Side-chain replacements in a nanobody designed against a Tsi6 domain-containing protein

The target was a bacterial Tsi6 domain-containing protein, with the sequence: MTKDKAIDIVVYTLEKSFEILQNNSTWQPIVSVRNQLKYILEALRNENDRFKLNEINIGLYAVREFENDYNDFADRLHEVSGICRLMIKGKL

The starting binder was a nanobody (VHH), numbered sequentially along its chain: EVQLVESGGGLVQAGGSLRLFCAASGFDIEDDIMAWLRQAPGKRREWVALIDFNGLTDYADSVKDRFTISRDNAKNTVSLQMNSLKPEDTAIYFCARPGPGGGRLWGQGTQVTVSS

The predicted pose of the binder on its target:
Amino acid sequence: MTKDKAIDIVVYTLEKSFEILQNNSTWQPIVSVRNQLKYILEALRNENDRFKLNEINIGLYAVREFENDYNDFADRLHEVSGICRLMIKGKL
Amino acid sequence: EVQLVESGGGLVQAGGSLRLFCAASGFDIEDDIMAWLRQAPGKRREWVALIDFNGLTDYADSVKDRFTISRDNAKNTVSLQMNSLKPEDTAIYFCARPGPGGGRLWGQGTQVTVSS
């Protein structure tokens, strides 16, 4: 996976995070996911540090909150969780 | 070949304890999110416990403080310690790797039966 492809995936997932709930929800799980996606994108672009990558838990939110009603979005969160794992390992 | 195999299920009296094991082959569990799910007769499959590659854990409210997920990276296994078991915990328990696209992987499950 290239850095450019990883950026594309994170951007797409962030855009979807604003589209899946009709009322631009302030529901804690979606707000947390959006904030984490923004941080991941910044870190991937070298616009922020990488110290908080070990605190990213969007994969847990994917299973807990989104799998049943927003399955495609849950799949995108799992993809970004994998990108974070590669970043932590120094492979992105 | 990538697979997950559950073991440790059985019959136990209410209030008792049981430990489930999940052996993974074909991939390293330390790199993935791993989950336990369960399905009771006539009900939808529900998540029970999660552990991610960072070691963060989460639990369904119905099992919180009674169940503990852990992993052994050296043995490539995930386990679920189940304490204070209730008849409502009766189900087939599945080990899973939740994942993107067609990457989700399931074991065949192990039956847990809790008698009153």
């Amino acid at each position: 996976m290239t850095k450019d492809k990883a950026i594309d995936i994170v951007v797409y997932t962030l855009e979807k995070s604003f589209e899946i709930l009709q009322n631009n929800s302030t529901w804690q799980p979606i707000v947390s996911v959006r904030n984490q996606l923004k941080y991941i994108l910044e870190a991937l672009r070298n616009e922020n540090d990488r110290f908080k990558l070990n605190e990213i838990n969007i994969g847990l939110y994917a299973v807990r909150e989104f799998e049943n009603d927003y399955n495609d979005f849950a799949d995108r969160l799992h993809e970004v969780s994998g990108i974070c794992r590669l970043m932590i390992k120094g492979k992105l | 070949e990538v697979q997950l195999v559950e073991s440790g299920g059985g019959l136990v009296q209410a209030g008792g304890s049981l430990r489930l094991f999940c052996a993974a082959s074909g991939f390293d569990i330390e790199d993935d999110i791993m989950a336990w799910l369960r399905q009771a007769p006539g009900k939808r499959r529900e998540w029970v416990a999660l552990i991610d590659f960072n070691g963060l854990t989460d639990y369904a409210d119905s099992v919180k403080d009674r169940f503990t997920i852990s992993r052994d990276n050296a043995k490539n296994t995930v386990s679920l310690q189940m304490n204070s078991l209730k008849p409502e915990d009766t189900a087939i328990y599945f080990c899973a790797r939740p994942g993107p696209g067609g990457g989700r992987l399931w074991g065949q499950g192990t039956q847990v039966t809790v008698s009153s």

All structures and changes in binding described here were predicted by computer, and none was measured in the laboratory.

The first round made the replacement D58→A in CDR2 of the binder, which was predicted to be tolerated, with little change either way. The aspartate had formed a salt bridge with the target's R64, whereas alanine only grazed that residue. This partly charged patch of the interface therefore seemed not to depend on the pairing. The starting design remained the baseline.

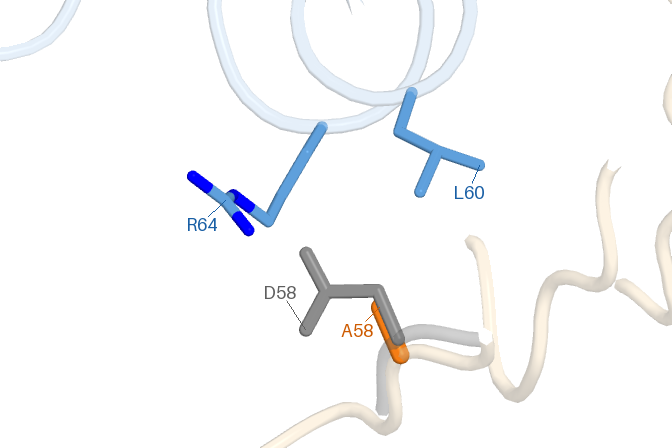
D58→A beside the target's L60 and R64, with the old side chain in gray, the new one in orange and target residues in blue. Throughout, dashed lines are the polar contacts of just the one model drawn; the text follows the consensus of the predictions, so the two can differ.

Next came P98→N in CDR3, which underperformed in silico and was dropped. Proline had rested against the target's V63, while asparagine lay against the target's H78 and hydrogen-bonded to it. The pose shifted, and although framework R44 gained a salt bridge with the target's D69, the binder's N54 lost its hold on the target's N54. A polar amide may be a poor substitute for a nonpolar contact with valine.

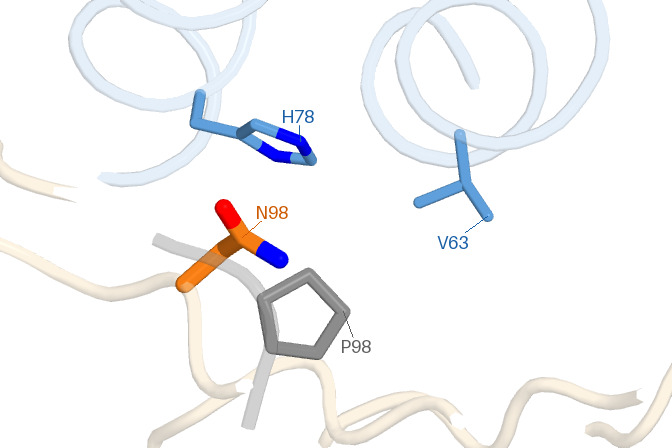
P98→N, shown with V63 and H78 of the target.

With T57→I in CDR2, the binder became more likely to bind, by the model. Threonine had only brushed the target's L60, and isoleucine made no consistent contact with the target, so the contacts did not explain the gain. I57 entered the baseline.

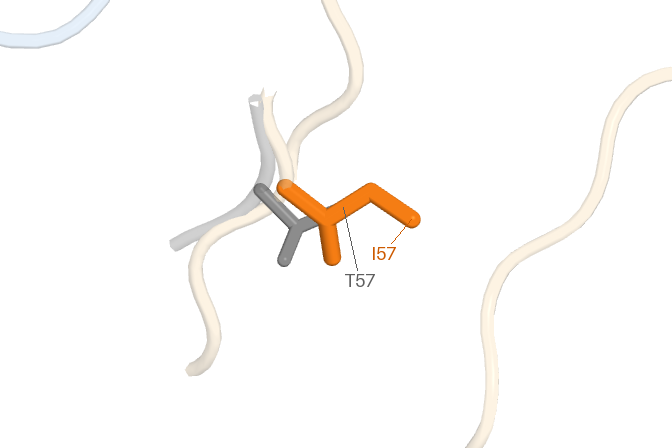
T57→I, with no target residue near enough to be drawn.

The following round combined D58→N in CDR2 with R104→E in CDR3, and the predicted effect was negative. Asparagine still lay against the target's R64, with a hydrogen bond in place of the salt bridge. R104 had only skimmed the target's N71 in this baseline, but the glutamate replacing it brought a negative charge close to the target's E67. Repulsion was a plausible cause, although the two replacements were not tested separately. Neither was kept.

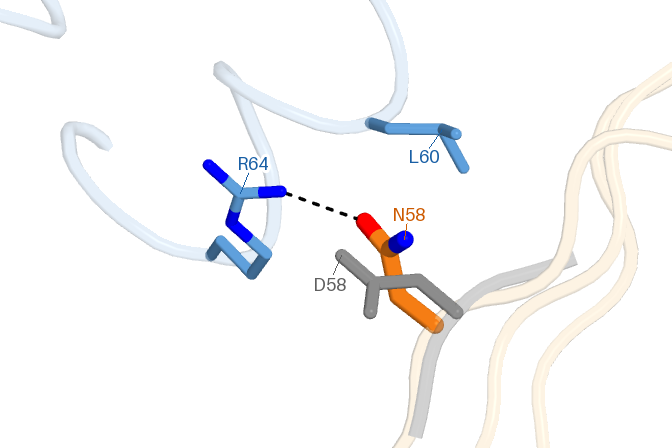
D58→N, with the target's L60 and R64.

The replacement G101→R in CDR3 was predicted to be advantageous. Glycine had offered only a backbone hydrogen bond to the target's D75. Arginine kept that bond, lay along the target's N71 and D75, and formed salt bridges with both D72 and D75. Its long, positively charged side chain appeared well matched to this acidic stretch of helix, even though the neighboring P100 lost contact with the target's E79. R101 was carried forward.

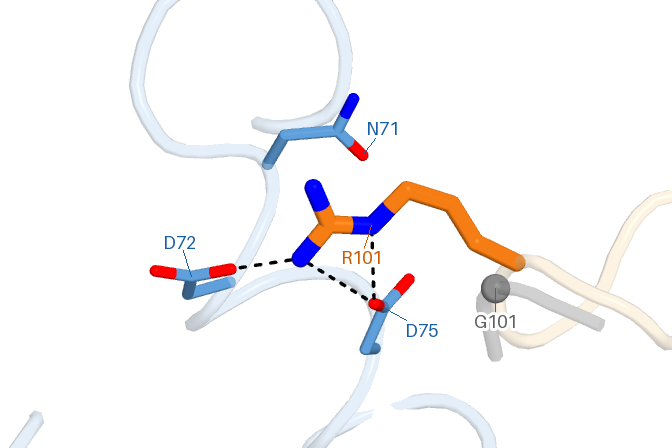
G101→R alongside the target's N71, D72 and D75.

At the same position, R101→L left the binder far less likely to bind, by the model. The salt bridges with the target's D72 and D75 disappeared, as did the backbone hydrogen bond and the contact with N71, and leucine settled against the target's G82 instead. A hydrocarbon side chain cannot pair with carboxylates, which probably left this part of the loop without its anchor. The baseline kept arginine.

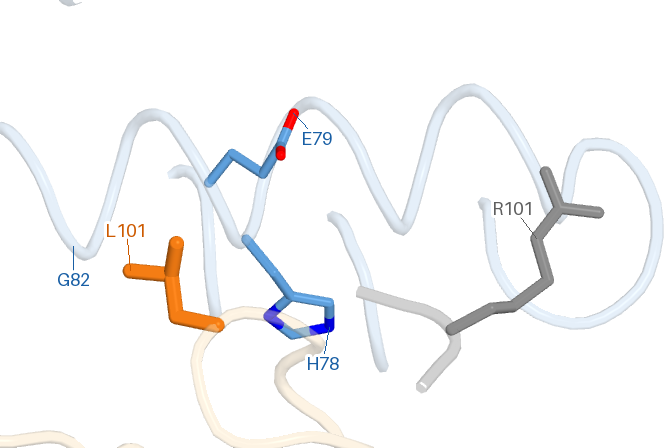
R101→L near the target's H78, E79 and G82, with the old binder laid onto the new pose.

In CDR2, L56→N outperformed the baseline in silico. Leucine had leaned on the target's E55 and N57. Asparagine kept the contact with N57 and added a hydrogen bond to the backbone of the target's I56, to which the binder's N54 now also bonded. Loops often leave backbone groups free of partners, and an amide seemed to use this one better than a nonpolar side chain could. The replacement was adopted.

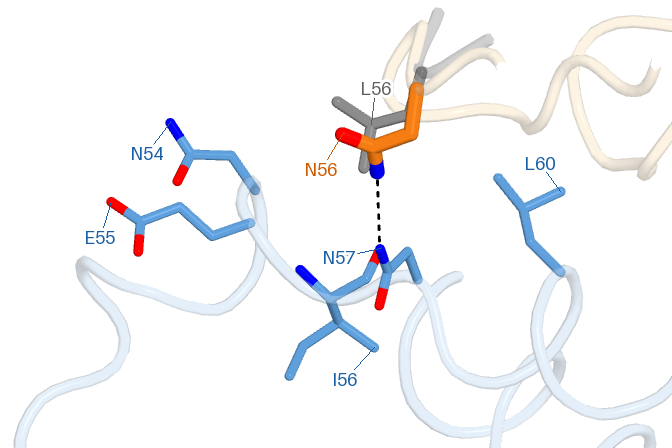
L56→N among the target's N54, E55, I56, N57 and L60.

The next round paired I33→L in CDR1 with P98→M in CDR3, and the predicted effect was positive. Isoleucine had touched the target's G59 and L60, whereas leucine touched G59 alone. Methionine, like proline, sat against the target's V63. Elsewhere, framework W47 reached the target's V63, F53 reached its C84, and R101 gained a hydrogen bond to its N71. These nonpolar replacements may have let the binder seat more closely, but neither could be credited alone. Both joined the baseline.

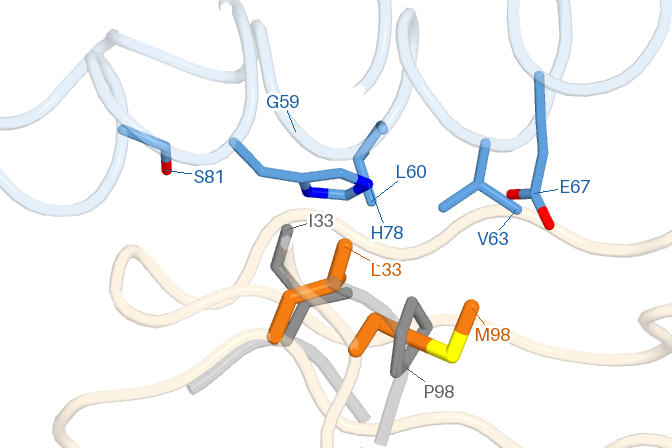
I33→L and P98→M, with the target's G59, L60, V63, E67, H78 and S81.

F53→W in CDR2 was predicted to be damaging. Phenylalanine had lain across the target's S81, C84, R85 and I88. Tryptophan kept the contacts with C84, R85 and I88 and hydrogen-bonded to S81, but the binder's N56 lost its bond to the backbone of the target's I56. The larger ring system may have displaced the rest of CDR2, at a cost its own hydrogen bond did not repay. Phenylalanine was retained.

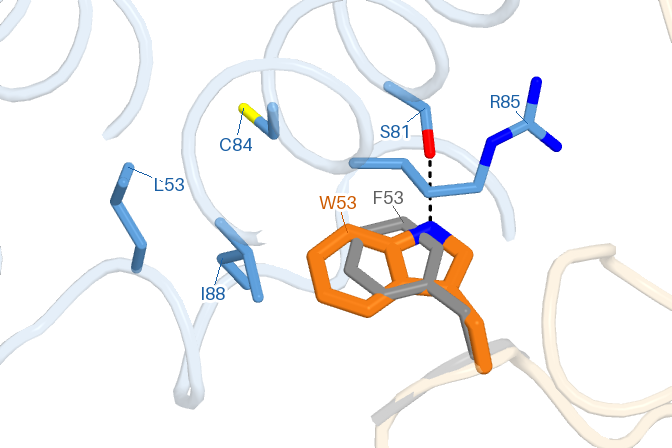
F53→W against the target's L53, S81, C84, R85 and I88.

The replacement L33→W in CDR1 underperformed by a wide margin in silico. Where leucine had met only the target's G59, tryptophan also reached L60, V63 and H78. However, the binder's D52 came away from the target's L60 and its M98 from V63, while the salt bridge with the target's R85 passed from the binder's D31 to D32. The bulky ring apparently gained its contacts by crowding out its neighbors, and it was not kept.

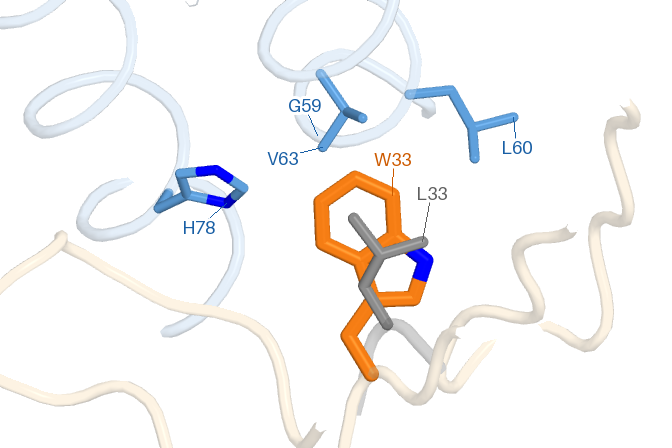
L33→W, with G59, L60, V63 and H78 of the target.

After R104→T in CDR3, the binder was less likely to bind, by the model. In this baseline, arginine formed a salt bridge with the target's E67. The short, neutral threonine made no lasting contact, and the binder's F53 also lost touch with the target's C84. The result suggested that reach and positive charge were useful here, consistent with the earlier round that included glutamate. R104 stayed.

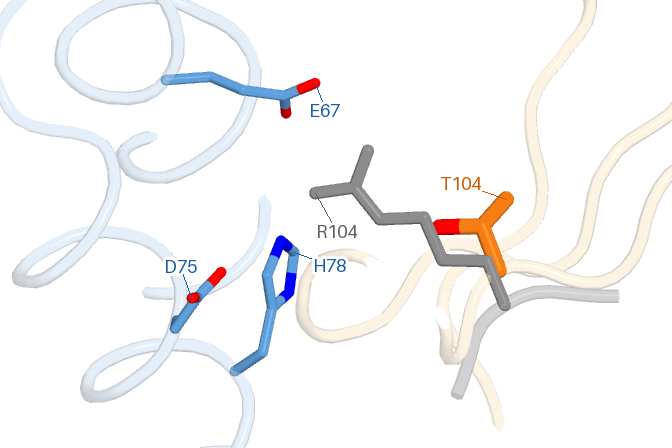
R104→T in the vicinity of the target's E67, D75 and H78.

The predicted effect of D58→E in CDR2 was roughly neutral. Glutamate preserved the salt bridge with the target's R64, and its longer side chain also rested on the target's L60 and R64. Since neither removing the bridge with alanine nor adding these contacts had mattered much, position 58 appeared permissive. The baseline was unchanged.

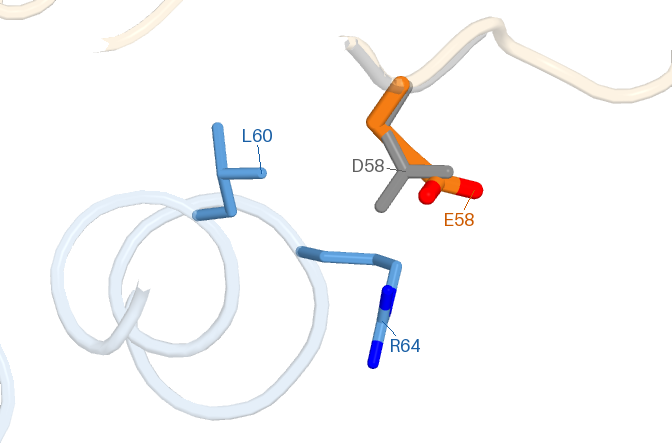
D58→E next to the target's L60 and R64.

R101→N in CDR3 underperformed in silico. Arginine's bonds with the target's N71, D72 and D75 were all lost, and asparagine came only into glancing contact with the target's M1 and E79. The binder's P100 also left the target's D75. New salt bridges, from the binder's E30 to the target's R85 and from R104 to D75, evidently did not compensate. Polarity without length or charge seemed insufficient, so arginine remained.

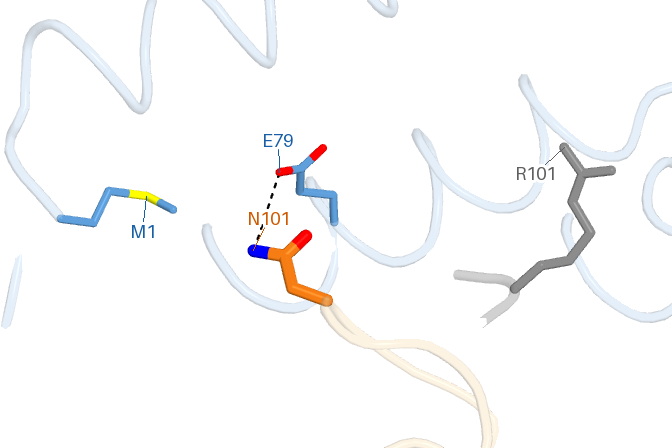
R101→N with the target's M1 and E79, the old binder having been laid onto the new pose.

For N56→S in CDR2, the predicted effect was negative. Asparagine had bonded to the backbone of the target's I56 and rested on N57, whereas serine merely brushed I56, N57 and L60. Contacts from the binder's D31, D52 and F53 to the target's R85, L60 and S81, respectively, were lost too. Serine can form hydrogen bonds, but it was probably too short to make this one. N56 was retained.

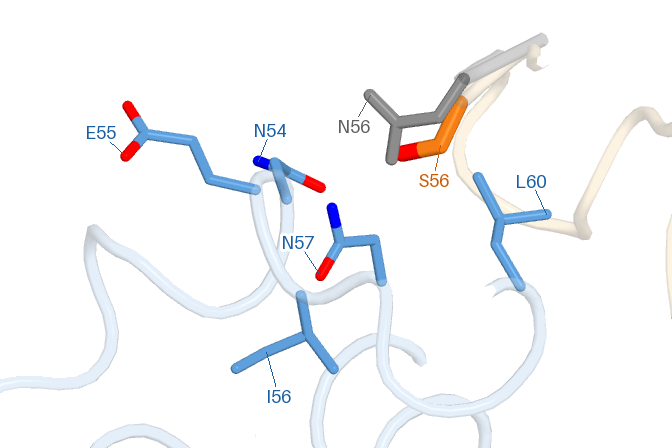
N56→S, shown with the target's N54, E55, I56, N57 and L60.

Together, F53→L in CDR2 and P100→V in CDR3 were predicted to be severely damaging. Of phenylalanine's partners on the target, leucine kept only R85. Proline had sat against the target's D75 and H78, while valine scarcely reached H78 and E79. The binder's N56 also lost its grip on the target's loop, and R101 its hydrogen bond to the target's N71. Both loops seemed to have loosened, but the loss could not be divided between the replacements, and both were discarded.

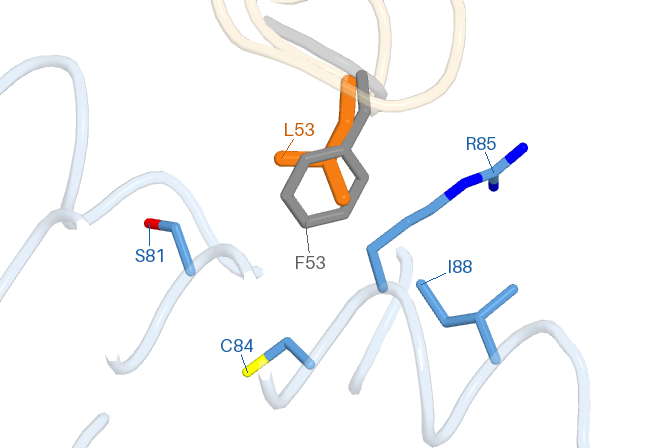
F53→L facing the target's S81, C84, R85 and I88.

With F53→V alone, the predicted effect was strongly negative. Phenylalanine had spanned the target's S81, C84, R85 and I88, but valine made only a marginal contact with R85. A short, branched side chain presumably could not cover this helical surface as the flat ring had, so hydrophobicity alone appeared inadequate. The baseline kept F53.

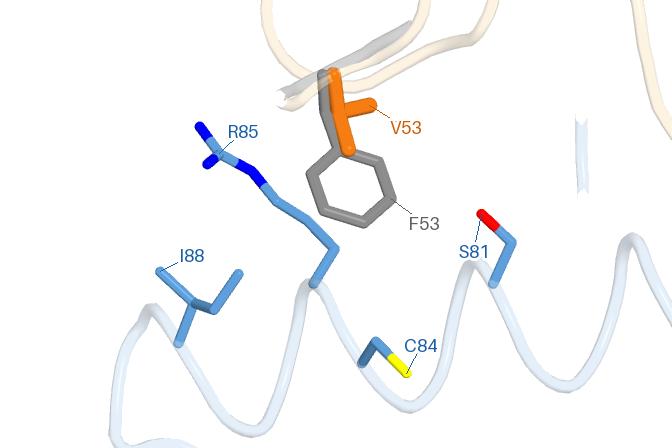
F53→V, with S81, C84, R85 and I88 of the target.

The best design overall carried I33→L, L56→N, T57→I, P98→M and G101→R. It far outperformed the starting nanobody in silico, and its interface was modelled with confidence.

Its sequence was: EVQLVESGGGLVQAGGSLRLFCAASGFDIEDDLMAWLRQAPGKRREWVALIDFNGNIDYADSVKDRFTISRDNAKNTVSLQMNSLKPEDTAIYFCARMGPRGGRLWGQGTQVTVSS

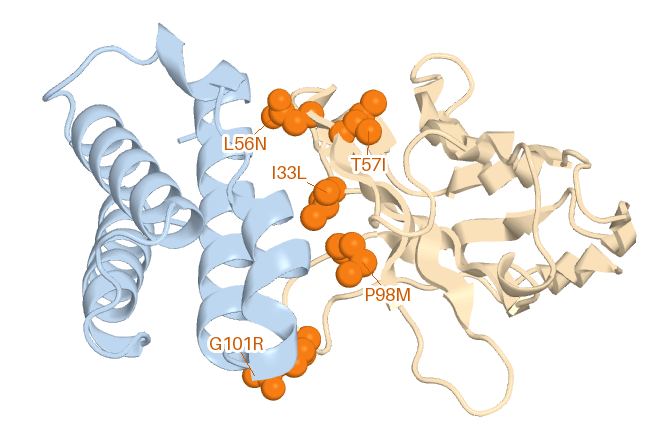
The whole final complex, with the target in pale blue, the binder in pale orange and the side chains that differ from the start as orange spheres.

Taken together, the predictions favored positive charge in CDR3, facing the target's acidic residues. Arginine at binder position 101 engaged the target's N71, D72 and D75, and arginine at 104 paired with E67. In CDR2, they favored phenylalanine at 53, spread over the target's S81, C84, R85 and I88, and asparagine at 56, bonding with the binder's N54 to the backbone around the target's I56. Against the target's G59, L60 and V63, they favored nonpolar side chains of moderate size, with L33 and M98, tested as a pair, sitting alongside W47 and L50.

The binder's D31 paired with the target's R85 and K89, and P100 rested on D75 and H78, although neither was varied alone. Isoleucine at 57 was favored without an evident contact, and position 58 accepted alanine or glutamate about as well as aspartate. The predictions argued against leucine or asparagine at 101, threonine and probably an acidic residue at 104, serine at 56, asparagine at 98, tryptophan at 33, and side chains either larger or much smaller than phenylalanine at 53.